Side-chain changes in a nanobody modelled against a bacterial thiamine-binding domain protein

The target is a bacterial thiamine-binding protein domain-containing protein, with this sequence: MKVMIQVSVYPLGTEKIGERVMEAIQAISDMGLETFTNPMSTTISCELEDGLEALGKMYRAIGQDGKAIMNVTVSNACG

The starting binder is a nanobody (VHH) of 121 residues: QVQLVESGGRLVQTGGSLRLSCAASGDTDSIFIVGWFRQAPGKEREFVAAILWSGGSPYYADSVAGRFTISRDNAKNTVALQMNSLKPEDTAIYYCAAHLNGERGKIYGYWGQGTQVTVSS

In silico complex, binder last:
């Protein structure tokens, strides 16, 4: 099942937001995913199972260094 | 489109230091992340370090943390990798790569041709 996944991360209690974003991106950088990045979020075009794996890797990476919120929208209707 | 050119690779002795440079040209305002990767003969390419194009948030692989420093020259479209306390296992071709905003593609969609670093005992 092909999906589009929009992901935004919001590290809590830190001024080092860029480091958390970097950790999240690096956690999935070797998965060969088709992405579109803007300042507010990253969109991933993938098979559903690959997208779920990517979300898990991203959240584990940012959760090691503190508390964070990750907003996720999953759609099969974007094209 | 972005073009990346690495420079500074050479032969150095164990314990030595070396500074690599990555020059970016083209649509450099779209760059979000620049990273350094390396590949030794017969091995898979591995991540070394990355930095935001804005100049902050350096991130390092565990194998180089504390020895390597990534930085961006704010006055130029370059990213540097300062490599200290070099070991024979650091021998590899070092590649610069960029991840862009506002463009569909793979994370690190743009790559340089590489620069050879050789660390002798």
């Amino acid at each position: 099942m092909k999906v589009m996944i929009q992901v935004s991360v919001y590290p809590l209690g830190t001024e080092k937001i860029g480091e958390r974003v970097m950790e999240a991106i690096q956690a999935i950088s070797d998965m060969g995913l088709e992405t579109f990045t803007n300042p507010m979020s990253t969109t991933i075009s993938c098979e559903l199972e690959d997208g779920l794996e990517a979300l898990g890797k991203m959240y584990r990476a940012i959760g090691q260094d503190g508390k964070a919120i990750m907003n996720v929208t999953v759609s099969n209707a974007c094209g | 489109q972005v073009q990346l050119v690495e420079s500074g690779g050479r032969l150095v002795q164990t314990g030595g230091s070396l500074r690599l440079s990555c020059a970016a040209s083209g649509d450099t305002d779209s760059i979000f992340i620049v990273g350094w990767f390396r590949q030794a003969p017969g091995k898979e390419r591995e991540f070394v370090a990355a930095i935001l194009w804005s100049g902050g948030s350096p991130y390092y692989a565990d194998s180089v943390a504390g020895r390597f420093t990534i930085s961006r020259d704010n006055a130029k479209n370059t990213v540097a990798l300062q490599m200290n306390s070099l070991k024979p296992e650091d021998t590899a071709i070092y590649y610069c790569a960029a991840h862009l905003n506002g463009e569909r593609g793979k994370i690190y969609g743009y790559w340089g041709q590489g620069t050879q670093v050789t660390v002798s005992s």

The site on the target comprises a helix (G18, E19, V21, M22, E23, I25, Q26 and I28), a strand from T35 to N38, and nearby loop residues (K16, S29, G32, L33, E34 and P39). The binder's CDR2 lies against the helix, its CDR3 runs along the strand and reaches back to the helix, and CDR1 touches both. Numbering is sequential along each chain and follows no antibody scheme.

All structures, and all verdicts on whether a mutation helps, harms or preserves binding, come from computation rather than measurement. Each design is built on and compared with the reference, meaning the best design so far, which is initially the starting binder.

In terms of binding the target, G105D in CDR3 is predicted to make the binder far inferior to the reference. The backbone of G105 hydrogen-bonds to target E34 and T35, including a backbone-to-backbone bond with T35. With aspartate there, no reliable pose emerges. This close approach may leave little room for a side chain, particularly an acidic one near target E34.

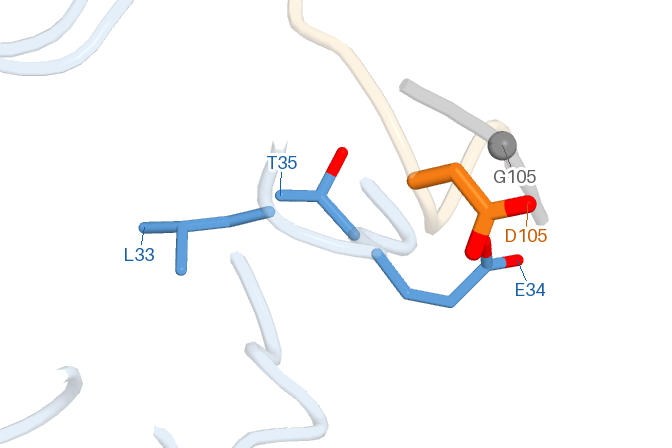
G105D overlaid on the earlier pose beside target L33, E34 and T35, with the old side chain gray, the new one orange and target residues blue. In every panel, a dashed line is a polar contact in that particular model; the description keeps to bonds found in a majority of the models.

The combination of A50V in CDR2 and R104Y in CDR3 is expected to weaken the complex greatly. Binder A50 rests against target M22 and R104 against target E34, but the variant cannot be placed with confidence. Valine may crowd M22, or tyrosine may be a poor substitute for a positive charge beside E34; the effects cannot be separated.

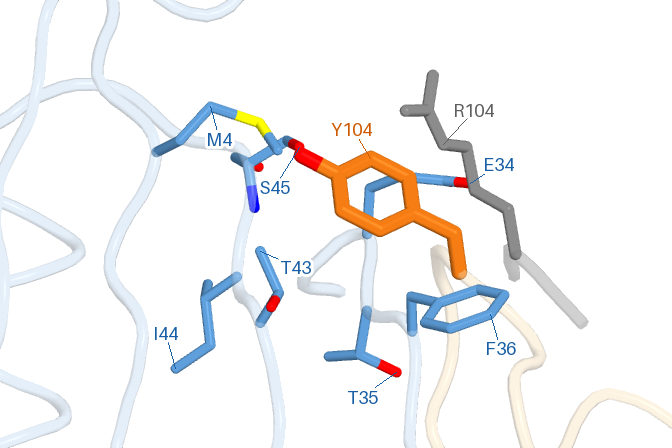
R104Y overlaid on the earlier pose, with target E34, T35, F36 and neighboring residues.

Given L52M in CDR2 and Y108W in CDR3, the design is expected to surpass the reference by a wide margin. Binder L52 touches only target M22, whereas the longer, flexible methionine also reaches G18 and V21, plausibly covering more of the helix's nonpolar surface. Binder W108 preserves the tyrosine's hydrogen bond to target Q26 but not its packing against Q26 and S29.

Other contacts shift too. Binder R104 gains a salt bridge with target E34, Y59 reaches E19, and S57 moves from G18 to K16, while binder I33 leaves target I25 and G105 loses its bond to E34. Neither mutation can be credited alone from this comparison. Both are carried forward in the new reference.

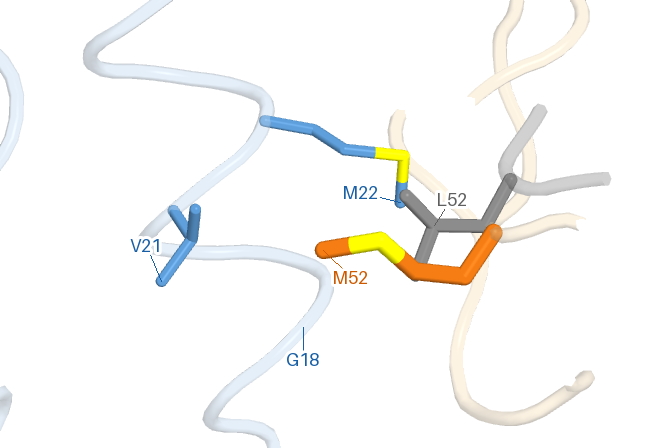
L52M with target G18, V21 and M22.

For N101L in CDR3, the computed effect on binding is favorable. The binder's asparagine only grazes target T37, N38 and P39, while leucine settles against T37 and N38. A nonpolar side chain of similar size probably covers this end of the strand without the cost of burying an unpaired amide. This design becomes the reference.

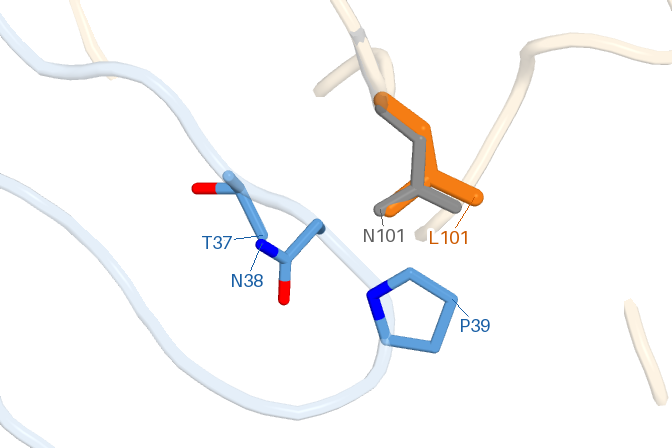
N101L with target T37, N38 and P39.

Our model estimates that M52L with R104H sharply diminishes binding. In the reference, binder M52 spans target G18, V21 and M22, and R104 lies against target F36; the variant has no dependable pose. Leucine presumably gives up reach on the helix, and histidine lacks arginine's length and steady charge, so either could contribute.

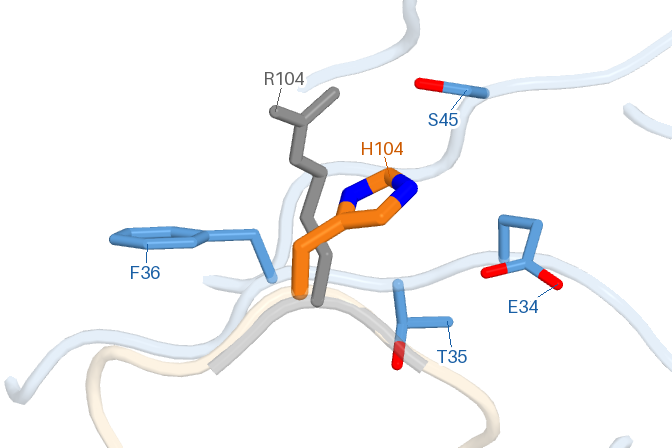
R104H with target E34, T35, F36 and S45.

M52I on its own is predicted to leave the binder far inferior to the reference. Isoleucine still meets target G18 and M22 but misses V21. Binder S57 also loses target K16, and Y59 loses Q26. Hydrophobicity alone is evidently insufficient at position 52: the longer, unbranched methionine seems to fit the helix in a way that also seats its CDR2 neighbors.

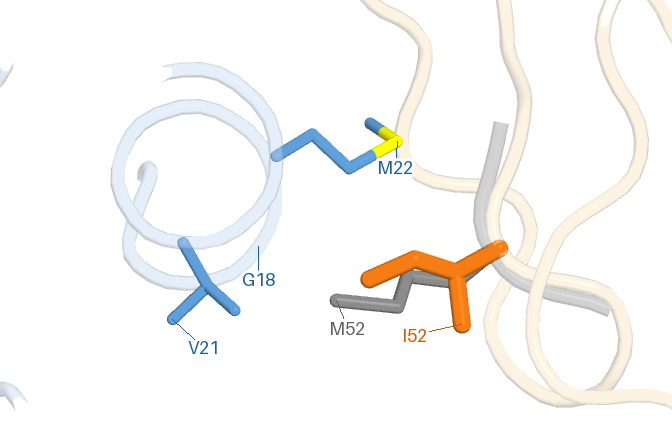
M52I with target G18, V21 and M22.

Together, F32L in CDR1 and Y59H in CDR2 are expected to make the complex much weaker. Binder F32 packs against target T37, which leucine hardly reaches. Binder Y59 lies across target E19, M22, E23 and Q26, whereas histidine retains only M22 and E23. Both replacements are smaller and cover less of the target, which may account for the loss.

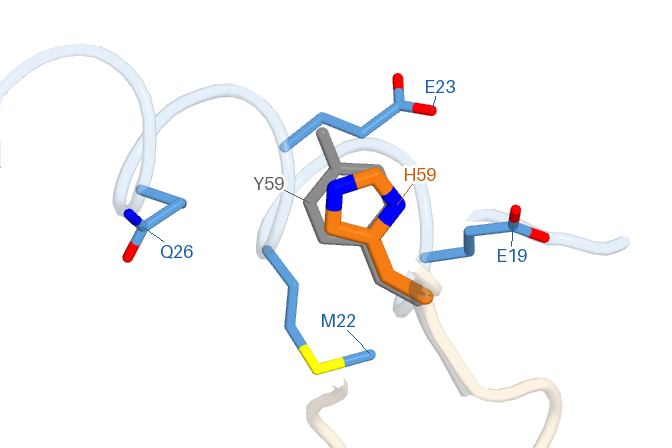
Y59H with target E19, M22, E23 and Q26.

With F32Y and the CDR3 mutation G102Y, the design is expected to outperform the reference. Binder Y32 contacts target T37 as the phenylalanine does. Binder Y102 keeps the glycine's backbone hydrogen bond with T37 and adds packing against target N38 and P39. Aromatic rings often sit well on proline, so this added surface is a plausible source of the gain, although the mutations are not tested separately. Both enter the reference.

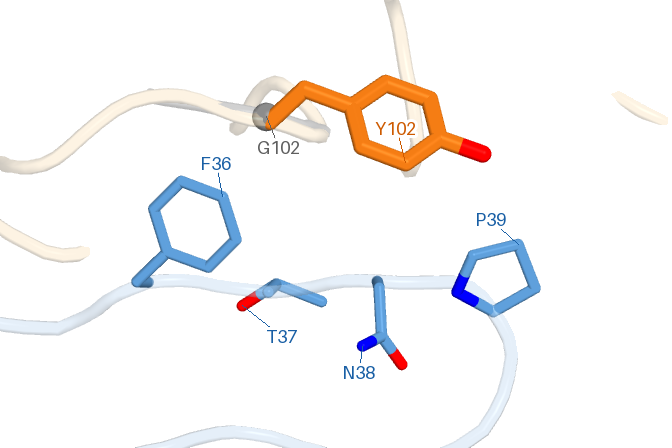
G102Y with target F36, T37, N38 and P39.

The predicted effect of I33L in CDR1 combined with G105D is strongly unfavorable. In the reference, binder I33 touches target M22 and the G105 backbone pairs with target T35, but the variant yields no trustworthy pose. G105D alone behaves the same way in the starting binder, so it is the likelier cause, and little can be inferred about I33L.

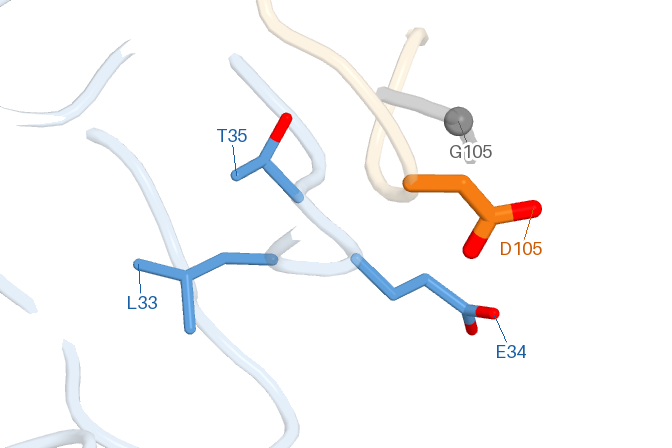
G105D overlaid on the earlier pose, with target L33, E34 and T35.

Our model estimates that S57E in CDR2 with E103V in CDR3 leaves binding about the same. Binder E57 stays against target K16 but loses the serine's backbone hydrogen bond with E19, and no salt bridge to the lysine appears. Position 103 of the binder merely brushes the target strand with either side chain, consistent with a minor role. Binder Y102 picks up target F36 without evident benefit, and the reference is retained.

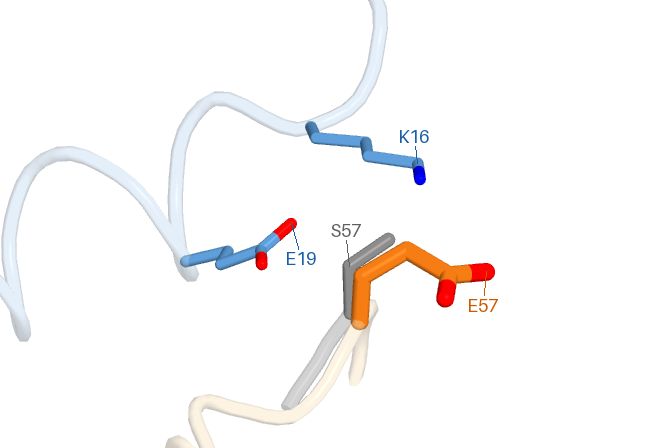
S57E with target K16 and E19.

Reverting two positions, through M52L and Y102G, presumably makes the binder far inferior to the reference in binding the target. Binder L52 touches only target M22, and S57 shifts from K16 back to G18. Binder G102 keeps the backbone bond with target T37 but gives up N38 and P39. The design thus surrenders side-chain packing on both helix and strand, in unknown shares of the loss.

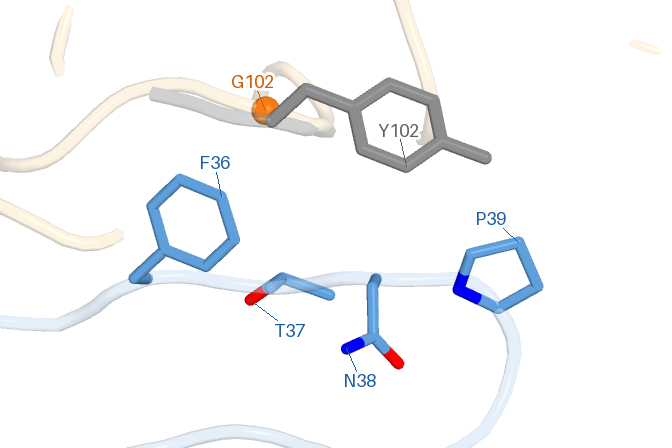
Y102G with target F36, T37, N38 and P39.

I107T in CDR3 is expected to weaken the complex. Binder I107 sits between helix and strand, against target I25, I28, S29 and T35. Threonine keeps I25 and S29 and hydrogen-bonds to S29, but loses I28 and T35. New contacts also form between binder Y32 and target V21, binder framework F37 and target Q26, and binder Y102 and target F36. These gains apparently do not compensate for less nonpolar bulk in a largely hydrophobic recess.

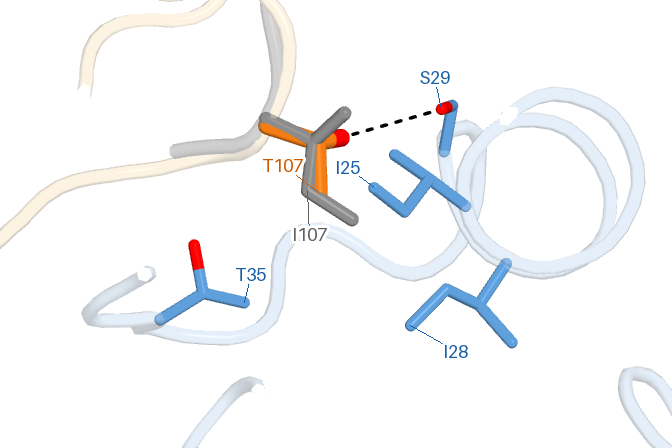
I107T with target I25, I28, S29 and T35.

Given I33T and S57E, the design is expected to roughly equal the reference. Binder T33 touches target M22 as isoleucine does, suggesting that a smaller, more polar residue can serve here. Binder E57 again rests on target K16 without the backbone bond to E19. Binder H99 gains packing on target I25 and T37, and Y102 on F36, but there is no net advantage and neither mutation is kept.

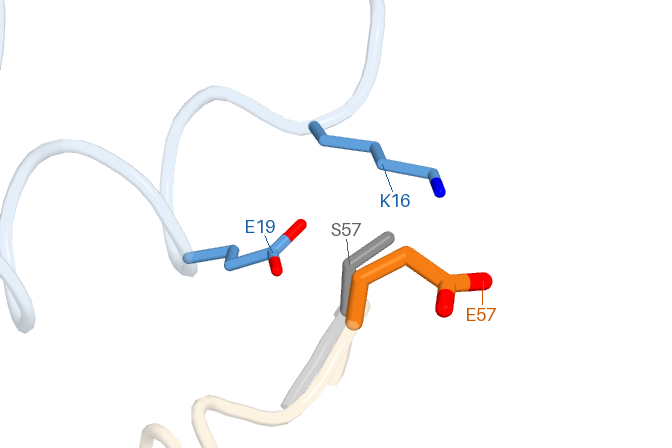
S57E with target K16 and E19.

For G55D and S57E, both in CDR2, the computed effect is essentially null. Binder position 55 has no persistent target contact as either glycine or aspartate. Here E57 packs against target K16, G18 and E19 and hydrogen-bonds to the backbone of G18 and E19, but it also brings its negative charge close to that of E19. Binder Y32 gains target I25 while M52 loses V21. The gains and penalties may cancel, and the reference stands.

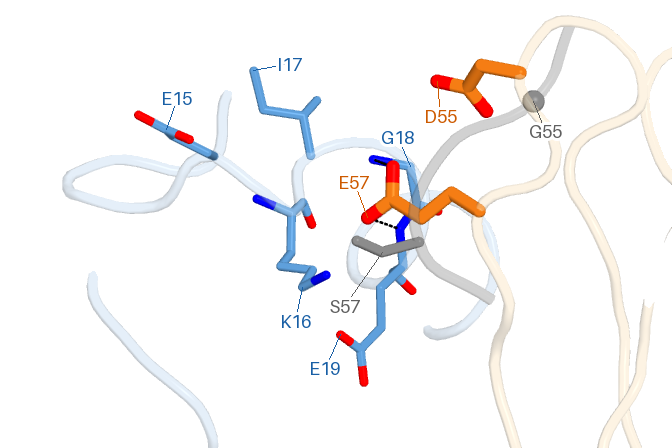
S57E and G55D with target E15, K16, I17, G18 and E19.

Our model estimates that Y59R with Y102V greatly reduces binding. The variant has no convincing pose. It lacks both the ring that covers target E19, M22, E23 and Q26 and the ring that covers target N38 and P39. Arginine might seem suited to the helix's glutamates, but any such attraction fails to rescue this pair of mutations.

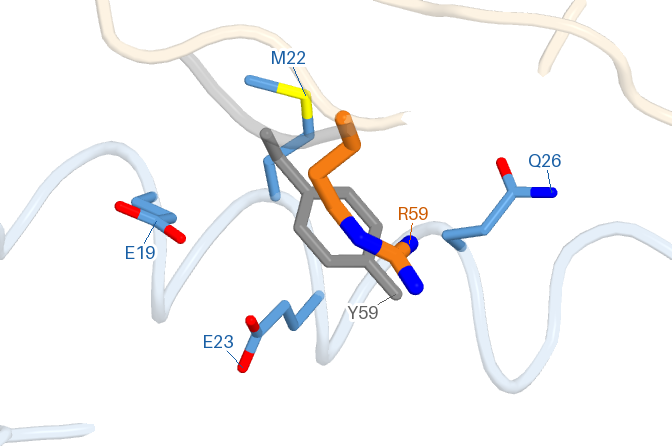
Y59R with target E19, M22, E23 and Q26.

Y59V alone is predicted to make the binder inferior to the reference. Valine maintains contact with target E19, M22 and E23 but no longer reaches Q26. This isolates a contribution from binder Y59, most likely the broad ring extending along the helix, and agrees with the loss of Q26 seen with histidine.

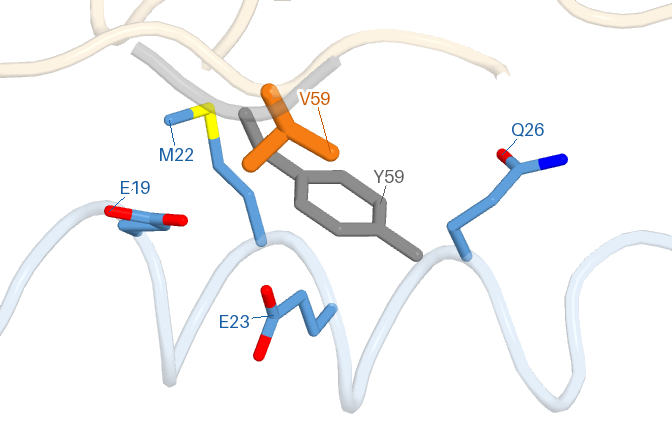
Y59V with target E19, M22, E23 and Q26.

Y32G combined with Y102L is expected to weaken the complex severely. In the reference, binder Y32 lies against target T37 and Y102 against N38 and P39; without them, the model finds no secure placement. Glycine removes the CDR1 side chain entirely and may loosen that loop. Since earlier designs dock with no side chain at position 102, the change at 32 is suspect, though leucine at 102 could also fit badly.

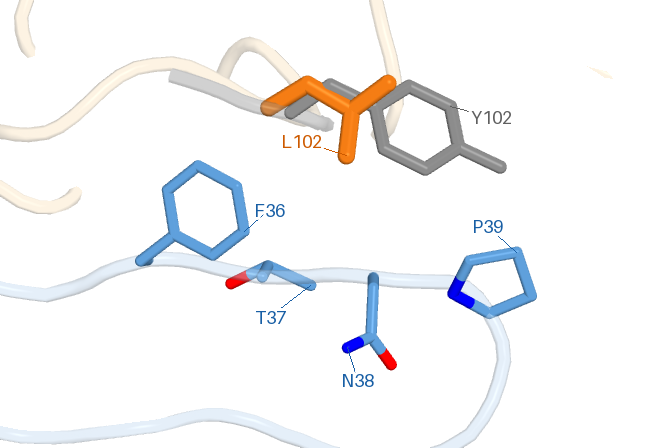
Y102L with target F36, T37, N38 and P39.

Given Y32L and A50G, the design is expected to fall short of the reference. Binder L32 again scarcely reaches target T37, and position 50 only skims target M22 as either alanine or glycine. Binder M52 loses target G18 and V21, although Y102 gains F36. The smaller residues may support the methionine less well, but which is responsible is unresolved.

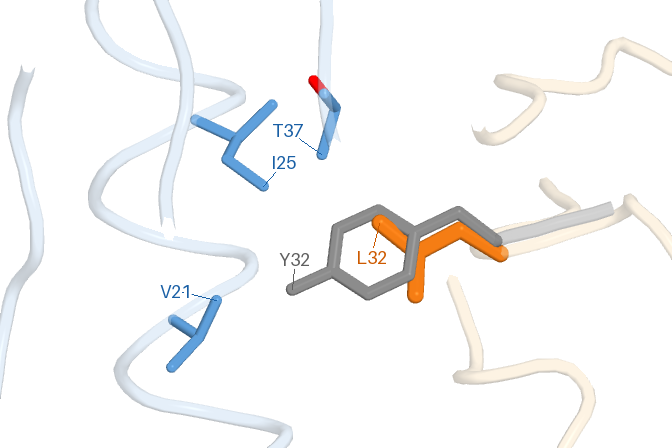
Y32L with target V21, I25 and T37.

The best design overall carries F32Y, L52M, N101L, G102Y and Y108W. It has a confidently modelled interface and is predicted to bind far better than the starting binder. Its sequence is: QVQLVESGGRLVQTGGSLRLSCAASGDTDSIYIVGWFRQAPGKEREFVAAIMWSGGSPYYADSVAGRFTISRDNAKNTVALQMNSLKPEDTAIYYCAAHLLYERGKIWGYWGQGTQVTVSS

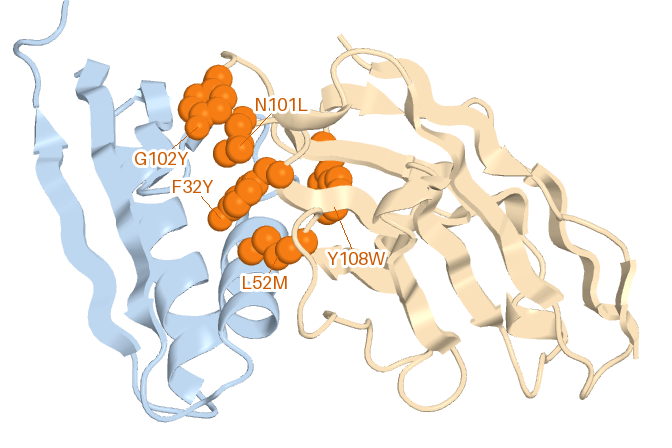
The final complex, with the target pale blue, the binder pale orange and side chains that differ from the start shown as orange spheres.

On the target helix, the predictions favor long nonpolar and broad aromatic side chains: binder M52 across G18, V21 and M22, Y59 from E19 to Q26, and I107 in the recess bounded by I25, I28, S29 and T35. These preferences have direct support from single mutations. Binder W108 hydrogen-bonds to target Q26, but its own benefit is not isolated.

Along the target strand, the predictions favor CDR3 backbone pairing with T35 and T37, with glycine kept at binder position 105 and leucine at 101 covering T37 and N38. Evidence from paired mutations also favors an aromatic residue at 32 against target T37, tyrosine at 102 against N38 and P39, and arginine at 104 beside E34 and F36. Binder positions 55, 57 and 103 appear tolerant of the substitutions tried, as does 33 of threonine. The changes to avoid, by these predictions, are aspartate at 105, shorter branched residues at 52, smaller replacements for the rings at 32 and 59, and trading hydrophobic packing at 107 for a hydrogen bond.